The starting design was a 63-residue minibinder with a long N-terminal loop followed by two helices, modelled against the speckle type BTB/POZ protein (SPOP). Its loop lay extended across a groove in the target, and its helices rested on the neighbouring surface.

Target sequence: MSRVPSPPPPAEMSSGPVAESWCYTQIKVVKFSYMWTINNFSFCREEMGEVIKSSTFSSGANDKLKWCLRVNPKGLDEESKDYLSLYLLLVSCPKSEVRAKFKFSILNAKGEETKAMESQRAYRFVQGKDWGFKKFIRRDFLLDEANGLLPDDKLTLFCEVRCLISS

Starting binder sequence: QAAAVVAVPVPSSSNRRRRGAEDEEDEAMMLYDRLMLIAAYVAQGIELSEEDLELYQAYRRSQ

Here is the predicted structure of the unmutated complex.
């Protein structure tokens, strides 16, 4: 059931003394996702601040928007060295900006989302800008085999993006 | 399964920004952007989180 009712047809002016008006604004959101599997994750030799970059992906509704994910397996800086940092980067954009809300998670061996972390609102991206979480997941938690997040030494990251469309 | 942890993202740039002026600009847009995104979700039939649903309904009542 729609939570936003359709607007009624504009009423013709009646003999009433007060002109009342309304409008509706339709805002479109494109939702898309990307799954990124990093094989042989235990062999990552990246030091603090070093990055691994995914392939680019598109929104599907507009193939001119190109995104990618960036991960720092040993954190971005000294404060985050015990964490894996994860970012969403707008690689290219035909317009001046895009606003998007995003969520990251890790898929476990059953393909279920775990350890999800979501931006509190939409953020402004321009070409070359990223947003993400410096402390996405603790390395000791990720590497603990009991948690089941590295089946067959594969880290599978999942990203959902909800872009505001300006048309 | 527990809901996603909601957090404030940051850019990966290690360049120091002066006092987070960009963060303050983002916060000034926070409520507006969130309401616009929620309204778009509703219009497209995307299910809201309970928190977003309450925020949307409160906004609707304040009109």
């Amino acid at each position: 059931m729609s939570r936003v009712p359709s607007p009624p047809p504009p009423a013709e002016m009646s003999s009433g003394p007060v002109a009342e008006s309304w409008c509706y604004t339709q805002i479109k959101v494109v939702k898309f996702s990307y799954m990124w599997t990093i094989n042989n994750f235990s062999f990552c030799r990246e030091e603090m601040g070093e990055v691994i970059k995914s392939s680019t992906f598109s929104s599907g509704a507009n193939d001119k928007l190109k995104w990618c994910l960036r991960v720092n397996p040993k954190g971005l800086d000294e404060e985050s060295k015990d964490y894996l940092s994860l970012y969403l980067l707008l690689v290219s954009c035909p317009k001046s900006e895009v606003r998007a809300k995003f969520k990251f998670s890790i898929l476990n061996a059953k393909g279920e989302e775990t350890k999800a972390m979501e931006s509190q609102r939409a953020y402004r991206f321009v070409q070359g800008k990223d947003w993400g979480f410096k402390k996405f997941i603790r390395r000791d938690f990720l590497l603990d085999e009991a948690n089941g997040l590295l089946p067959d030494d594969k880290l599978t990251l999942f990203c959902e993006v909800r872009c505001l469309i300006s048309s | 399964q527990a809901a996603a942890v909601v957090a404030v993202p940051v850019p990966s740039s290690s360049n120091r920004r002066r006092r987070g002026a960009e963060d303050e600009e983002d916060e000034a847009m926070m409520l507006y952007d969130r309401l616009m995104l929620i309204a778009a979700y509703v219009a497209q039939g995307i299910e809201l989180s309970e928190e977003d649903l309450e925020l949307y309904q409160a906004y609707r009542r304040s009109q």

Binder Pro9 sat in a largely aromatic pocket lined by target Phe102, Ser119, Tyr123, Trp131, Gly132 and Phe133. Binder Val10 paired its backbone with target Gly132, and binder Ser12 hydrogen-bonded to target Asp130. From the first helix, binder Asp33 formed salt bridges with target Arg99 and Arg121. All structures were computer models, and all effects on binding were predicted from them rather than measured. Each variant was built on the best design so far, termed the template.

After V8A, A40F and Y41W, predicted affinity stayed about that of the starting design, which remained the template. Binder Val8 had rested against target Gln120, whereas alanine made a backbone hydrogen bond to it. Binder Ala40 had touched target Ile27, and binder Tyr41 target Val29 and Arg162, but their bulkier replacements found no lasting partner as the pose shifted. Those helix contacts therefore appeared dispensable.

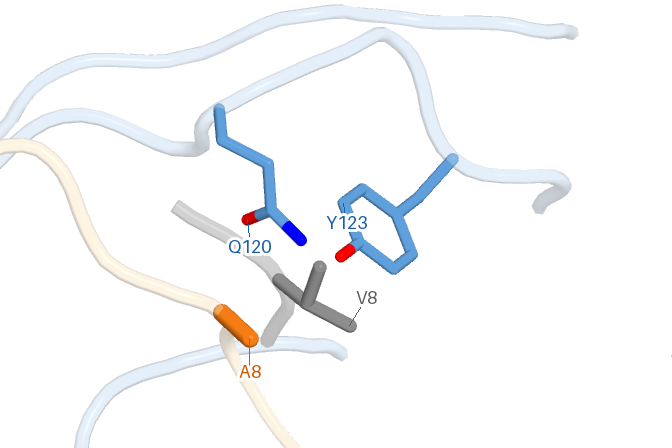
V8A is shown near target Gln120 and Tyr123, with the old side chain in gray, the new one in orange and target residues in blue. In every panel, a dashed line is a polar contact in that particular model; the text counts only contacts that most of the models share.

A7Q with R18K was expected to strengthen binding, and this variant became the template. Binder Gln7 kept alanine's contact with target Met117 and reached target Lys135, lying against it and hydrogen-bonding to its backbone. The pose shifted, giving up the backbone pairing at binder positions 5 and 7 and bringing binder Glu22 into a salt bridge with target Arg124. Position 18 stayed out of contact, so the longer, polar glutamine was the likelier contributor, although it was not tested alone.

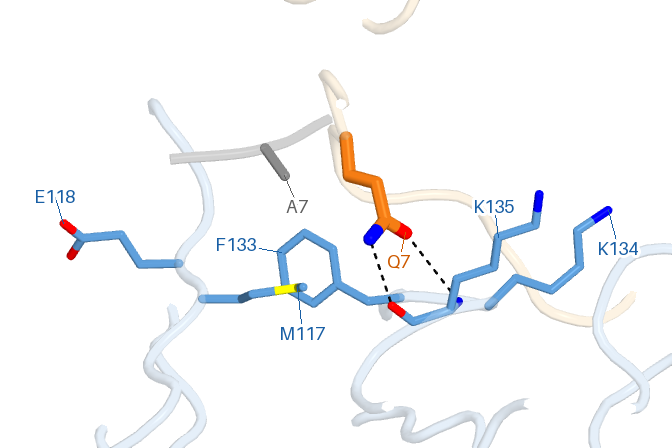
A7Q is shown with target Met117, Phe133 and Lys135.

The predicted affinity of the V10Q, A21P and E22G variant sank far below that of the template. Binder Val10 had paired with target Gly132 and binder Glu22 with target Arg124, while Ala21 had no partner. The variant could not be placed reliably, leaving its contacts unknown. Proline restricts the backbone and glycine loosens it, so either might have disturbed the start of the first helix.

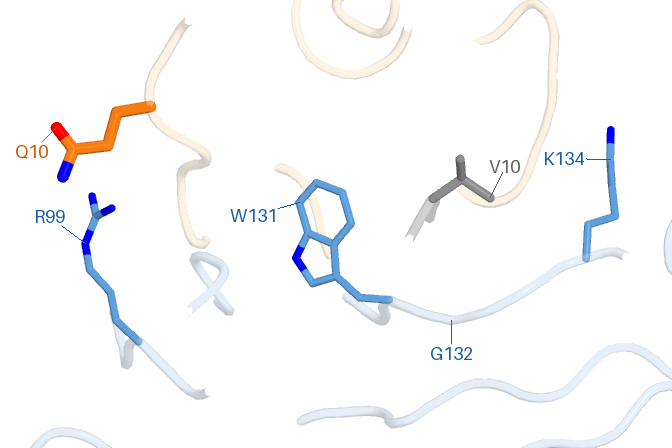
V10Q is shown on the template's pose, with target Trp131, Gly132 and Lys134.

V10Q, R16K and E22G were evaluated next, giving a tighter predicted binder that became the template. Binder Gln10 preserved the backbone bond to target Gly132, and position 16 remained free. Binder Gly22 lost the salt bridge to target Arg124 but kept a backbone bond to it, and no longer placed a negative charge near target Glu97. Binder Asp23 gained a salt bridge with target Lys129. Since V10Q and E22G were shared with the preceding variant, A21P became the main suspect for that loss.

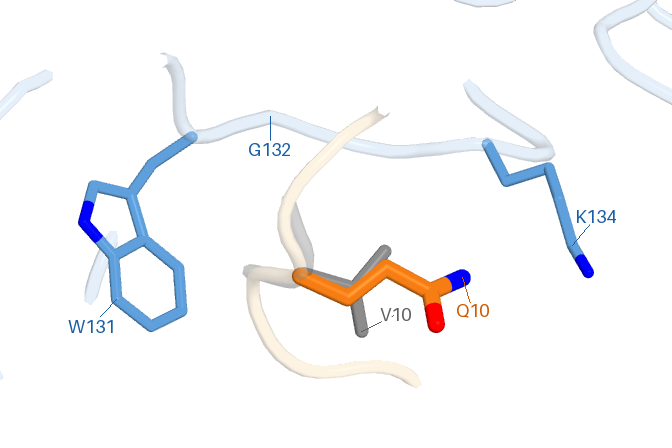
V10Q is shown beside target Trp131, Gly132 and Lys134.

The computed effect of P9L with P11Y was strongly detrimental. Binder Pro9 had filled the aromatic pocket and binder Pro11 had lain against target Trp131, but no dependable pose emerged after their replacement. Proline rings sit well on aromatic faces and help keep a loop extended, and the larger, more flexible residues may have sacrificed both advantages.

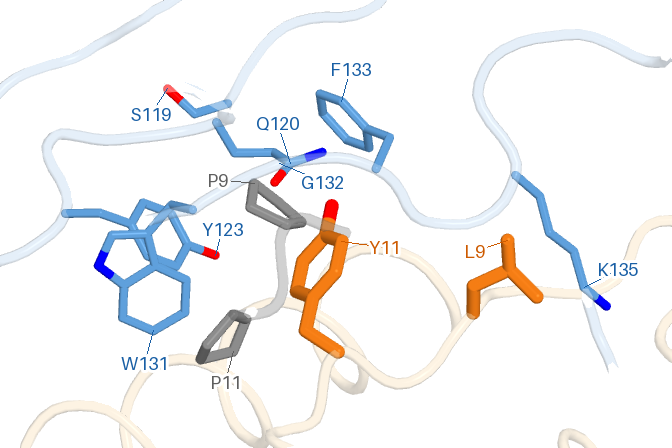
P9L and P11Y are shown on the template's pose, with target Tyr123, Trp131 and Phe133.

Together, A2R, V5S, R19K and M29A raised predicted binding and were carried forward. Of these binder positions only 29 touched the target, meeting target Arg121 as either methionine or alanine. Alanine favors a helix and may have fitted there more easily. Target Lys129 lost both a repulsive neighbour, binder Arg17, and an attractive one, binder Asp23, so the contacts gave no clear explanation for the gain.

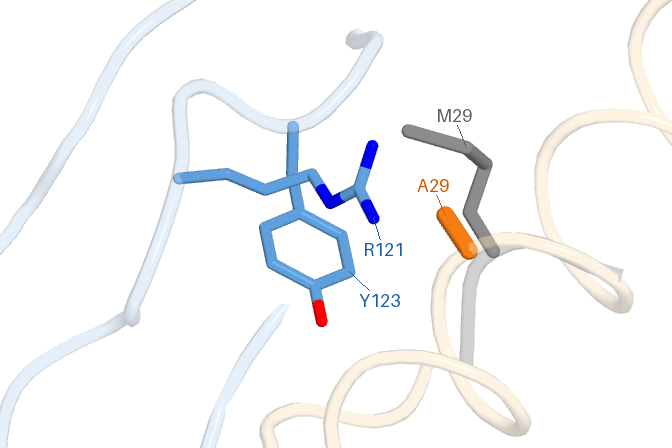
M29A is shown with target Arg121 and Tyr123.

Following S14K, N15S and I38A, modelled affinity decreased sharply relative to the template. None of these binder residues engaged the target before or after, but the pose shifted. Binder Gly22 and Asp23 let go of target Arg124, and binder Asp33 replaced Glu25 as the partner of target Arg99. The damage was presumably indirect, perhaps through loop shape or packing within the binder.

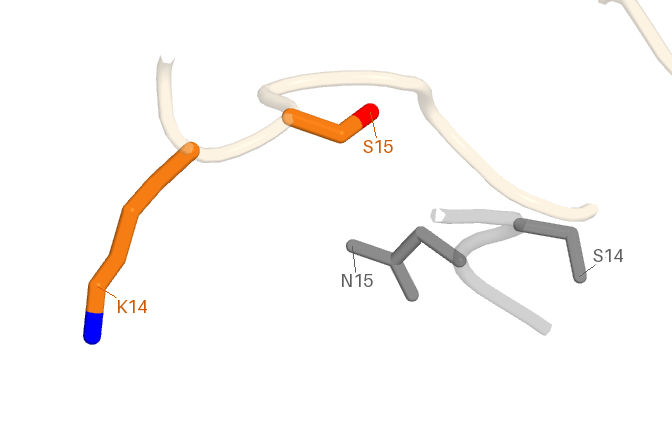
N15S and S14K are shown with no target residue close enough to draw.

S12D, D26Y and M30S were expected to make binding much weaker. Binder Ser12 had hydrogen-bonded to target Arg70 and Asp130, whereas aspartate, in a different pose, contacted target Tyr87, Gly132 and Lys134, possibly because Asp130 repelled it. Binder Asp26 had formed salt bridges with target Arg124 and Lys129 and, like binder Met30, had leaned on target Trp131. Neither Tyr26 nor Ser30 held on to the target, so loop and helix were disrupted together.

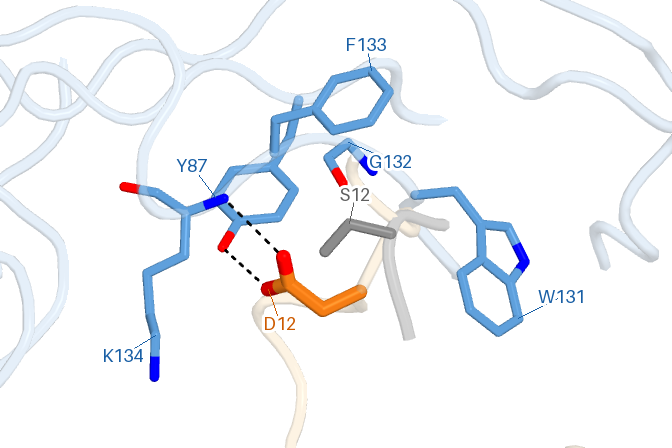
S12D is shown with target Tyr87, Gly132 and Lys134.

The predicted affinity of the N15S and Q57E variant stayed roughly level with the template, which was retained. Neither binder position, one in the loop and one in the second helix, made a persistent target contact with either side chain, consistent with their tolerance of these changes.

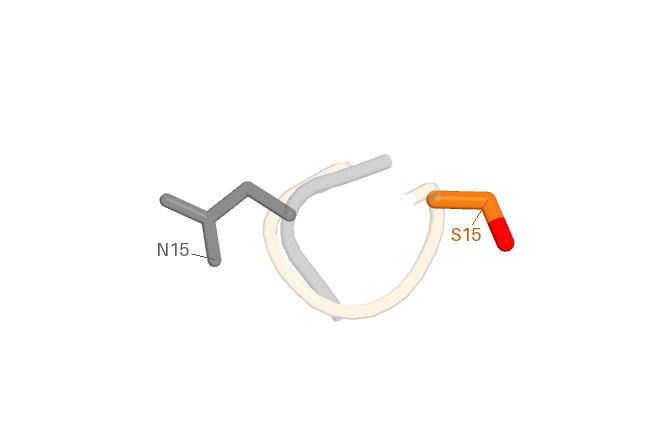
N15S is shown without any target residue in drawing range.

P9L was next evaluated with D26N, giving a far looser predicted binder with no reliable placement. Leucine removed the ring that had occupied the aromatic pocket. Asparagine kept roughly the shape of binder Asp26 but lacked the charge that had attracted target Arg124 and Lys129. Either change could have accounted for the loss.

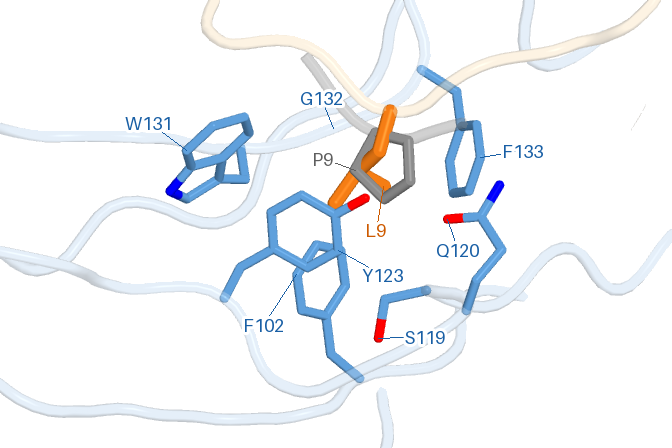
P9L is shown among target Phe102, Tyr123, Trp131 and Phe133.

The modelled effect of V8Y, Q10E and Y32E was highly unfavorable. Binder Tyr8 settled against target Glu118 and Gln120, where valine had only grazed the surface, while position 32 lost its faint contact with target Arg121. In the shifted pose, binder Glu10 lacked the backbone bond to target Gly132, binder Gln7 left target Lys135, and binder Pro9 left target Trp131. The added packing apparently could not compensate for unseating the loop.

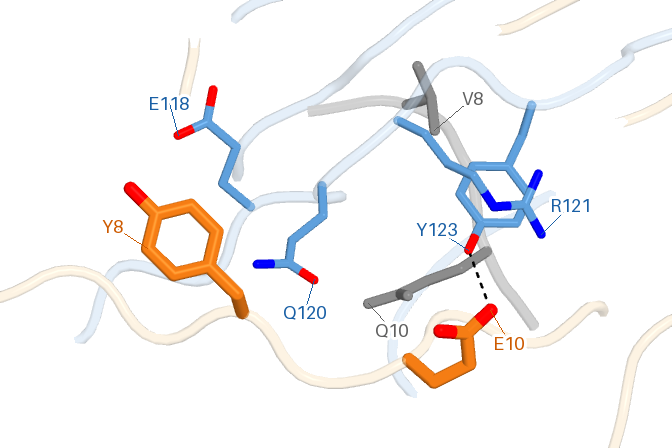
Q10E and V8Y are shown with target Glu118, Gln120, Arg121 and Tyr123.

P11H, S13K and L37Y lowered predicted binding. Binder His11 still lay on target Trp131 and binder Tyr37 on target Gln120, and they added hydrogen bonds to the target's Asp130 backbone and Gln120, respectively. However, binder Lys13 put a positive charge near target Arg70, where serine had been neutral, and binder Asp26 lost its salt bridge with target Lys129. These electrostatic costs may have outweighed the new bonds.

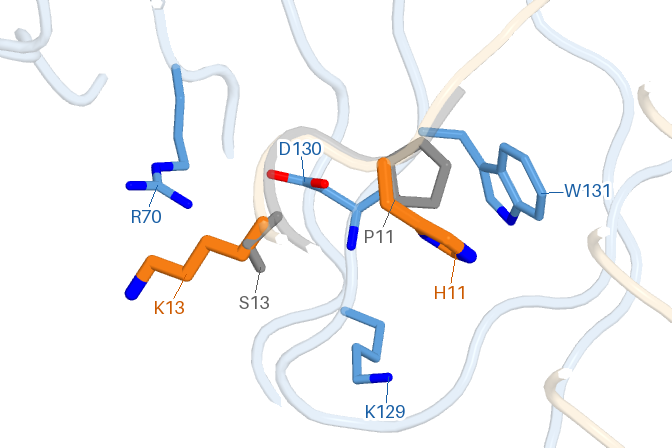
P11H and S13K are shown with target Arg70, Lys129, Asp130 and Trp131.

With Q7R, D33E and L37V, computed affinity fell steeply, and no trustworthy pose was obtained. Arginine at binder position 7 would have brought a like charge toward target Lys135. Glutamate kept the charge of binder Asp33 but may have been too long for its bonds to target Arg121 and Tyr123. Valine shortened the side chain that had reached target Gln120, and suits a helix less well than leucine.

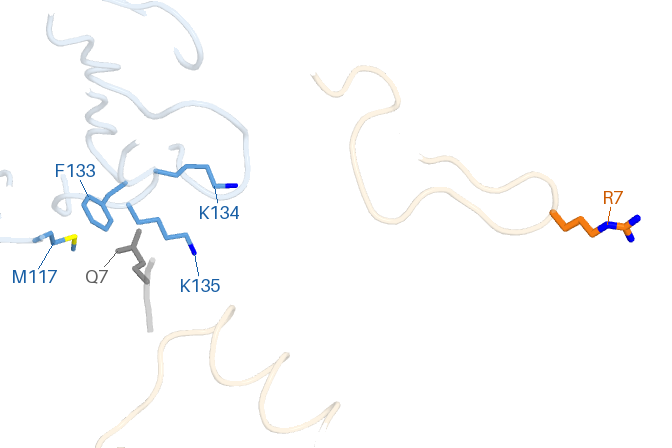
Q7R is shown on the template's pose, with target Met117, Phe133 and Lys135.

P9A, Q10R, D26S and D33A were expected to weaken binding greatly. The variant had no well-defined position on the target. Alanine offered less than binder Pro9 to fill the pocket, and the removal of binder Asp26 and Asp33 withdrew salt-bridge partners from target Arg121, Arg124 and Lys129. Losing acids while adding arginine probably suited this basic surface poorly.

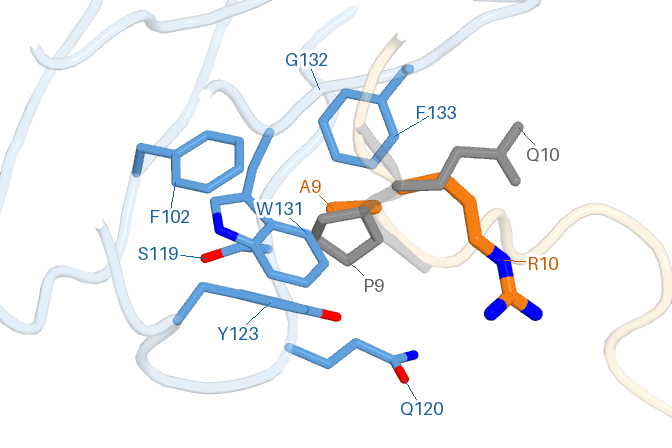
P9A and Q10R are shown with target Phe102, Tyr123, Trp131 and Gly132.

The predicted affinity of the N15S and A21P variant dropped far below that of the template. Neither binder position held a target contact before or after, so the contacts did not explain the result. N15S had been tolerated alongside Q57E, whereas both variants containing A21P fared badly. Proline may therefore have distorted the start of the helix, next to the binder residues that met target Arg124.

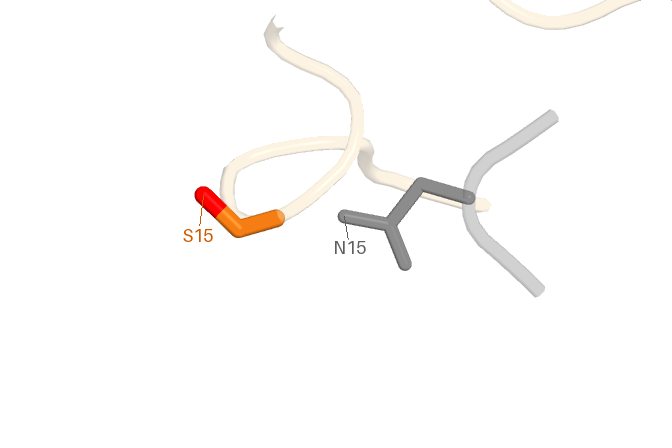
N15S is shown with no target residue near enough to appear.

G22Y, M30F and D33Y were evaluated together and gave a much looser predicted binder, whose pose was unresolved. Binder Gly22 had bonded through its backbone to target Arg124, Met30 had touched target Trp131, and Asp33 had engaged target Arg121 and Tyr123. The aromatic rings may have crowded this helix face, and D33Y also removed a complementary charge.

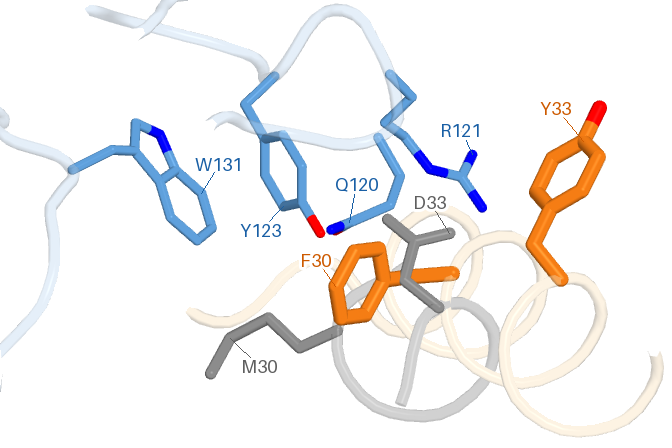
D33Y and M30F are shown on the template's pose, with target Arg121, Tyr123 and Trp131.

The predicted effect of A3P, S13K and Y32E was favorable, and the variant became the template. Binder Glu32 formed a salt bridge with target Arg121, which tyrosine had only brushed, and binder Met36 gained contact with target Gln120. Binder position 3 stayed free, and Lys13, like serine, only skimmed target Asp130. The new charge pair was a plausible cause but was not isolated. Both Y32E and S13K had appeared in poorer variants, suggesting that the accompanying mutations mattered.

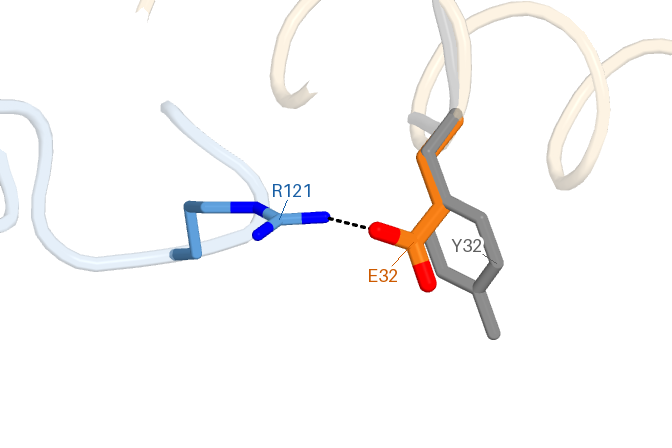
Y32E is shown with target Arg121.

P9M with M36Y markedly lowered modelled binding. Binder Met9 touched all of proline's pocket partners and also target Gly132, while binder Tyr36 kept little of methionine's contact with target Gln120. Binder Gln10 gained contact with target Lys134, but binder Asp23 and Ala29 parted from target Arg124 and Arg121, respectively. Filling the pocket thus seemed insufficient, perhaps because proline's rigidity mattered or because the helix was less well seated.

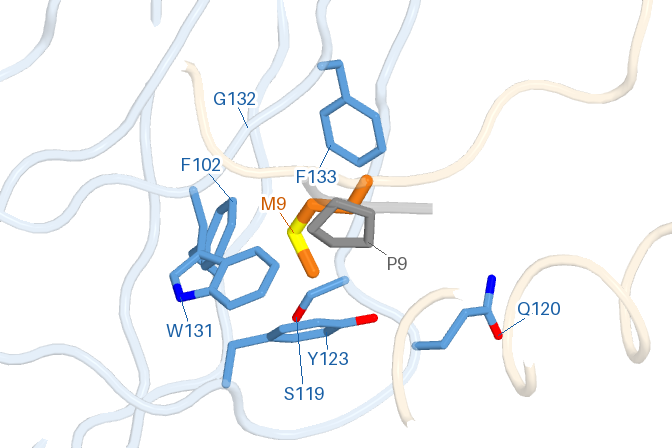
P9M is shown among target Phe102, Tyr123, Trp131 and Phe133.

After P9K, Q10I and E32R, predicted affinity decreased greatly, and the binder could not be positioned with confidence. Lysine would have buried a charge in the aromatic pocket, and arginine reversed the charge that had paired binder Glu32 with target Arg121. Q10I was a less obvious liability, since both valine and glutamine had supported the backbone bond to target Gly132.

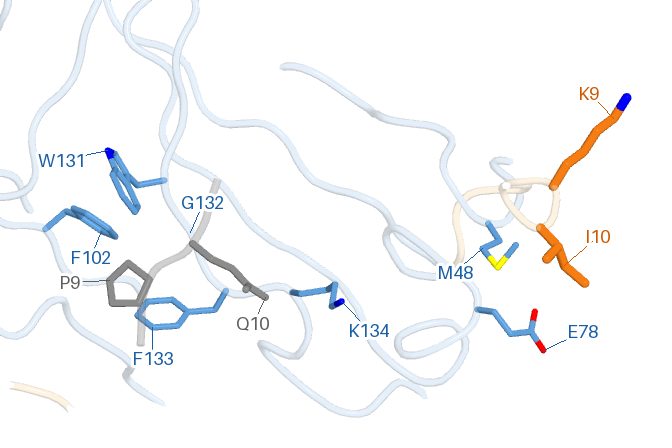
P9K and Q10I are shown on the template's pose, with target Phe102, Trp131, Gly132 and Phe133.

The best design overall was the template formed by A3P, S13K and Y32E, which also carried A2R, V5S, A7Q, V10Q, R16K, R18K, R19K, E22G and M29A. It was predicted to bind far better than the starting design, and its interface was modelled with confidence.

Final binder sequence: QRPASVQVPQPSKSNKRKKGAGDEEDEAAMLEDRLMLIAAYVAQGIELSEEDLELYQAYRRSQ

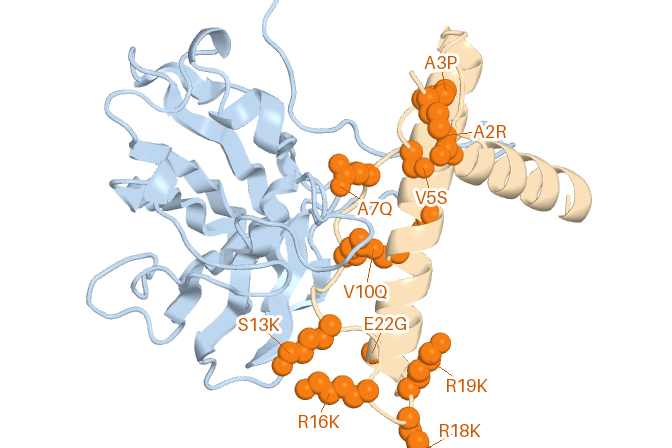
The final complex is shown with the target in pale blue, the binder in pale orange and side chains that differ from the start as orange spheres.

The predictions favored an extended binder loop with proline at position 9 in the target's aromatic pocket. Every variant that replaced it fared far worse, although each carried other mutations. Around it, the preferred loop had glutamine at 7 reaching target Met117 and Lys135, a backbone at 10 paired with target Gly132, proline at 11 on target Trp131, and a small, neutral serine at 12 bonded to target Asp130.

On the binder's first helix, the predictions favored an acidic face, with Asp23, Glu25, Asp26, Glu32 and Asp33 meeting target Arg99, Arg121, Arg124 and Lys129. This went with small binder residues at 22 and 29, and flexible nonpolar ones at 30, against target Trp131, and at 36 and 37, against target Gln120. They disfavored proline at 21 and combinations that removed the charge at 26 or 33, reversed it at 32, placed aromatic bulk on this helix face, or gained side-chain contacts at the expense of the backbone pairing between binder position 10 and target Gly132.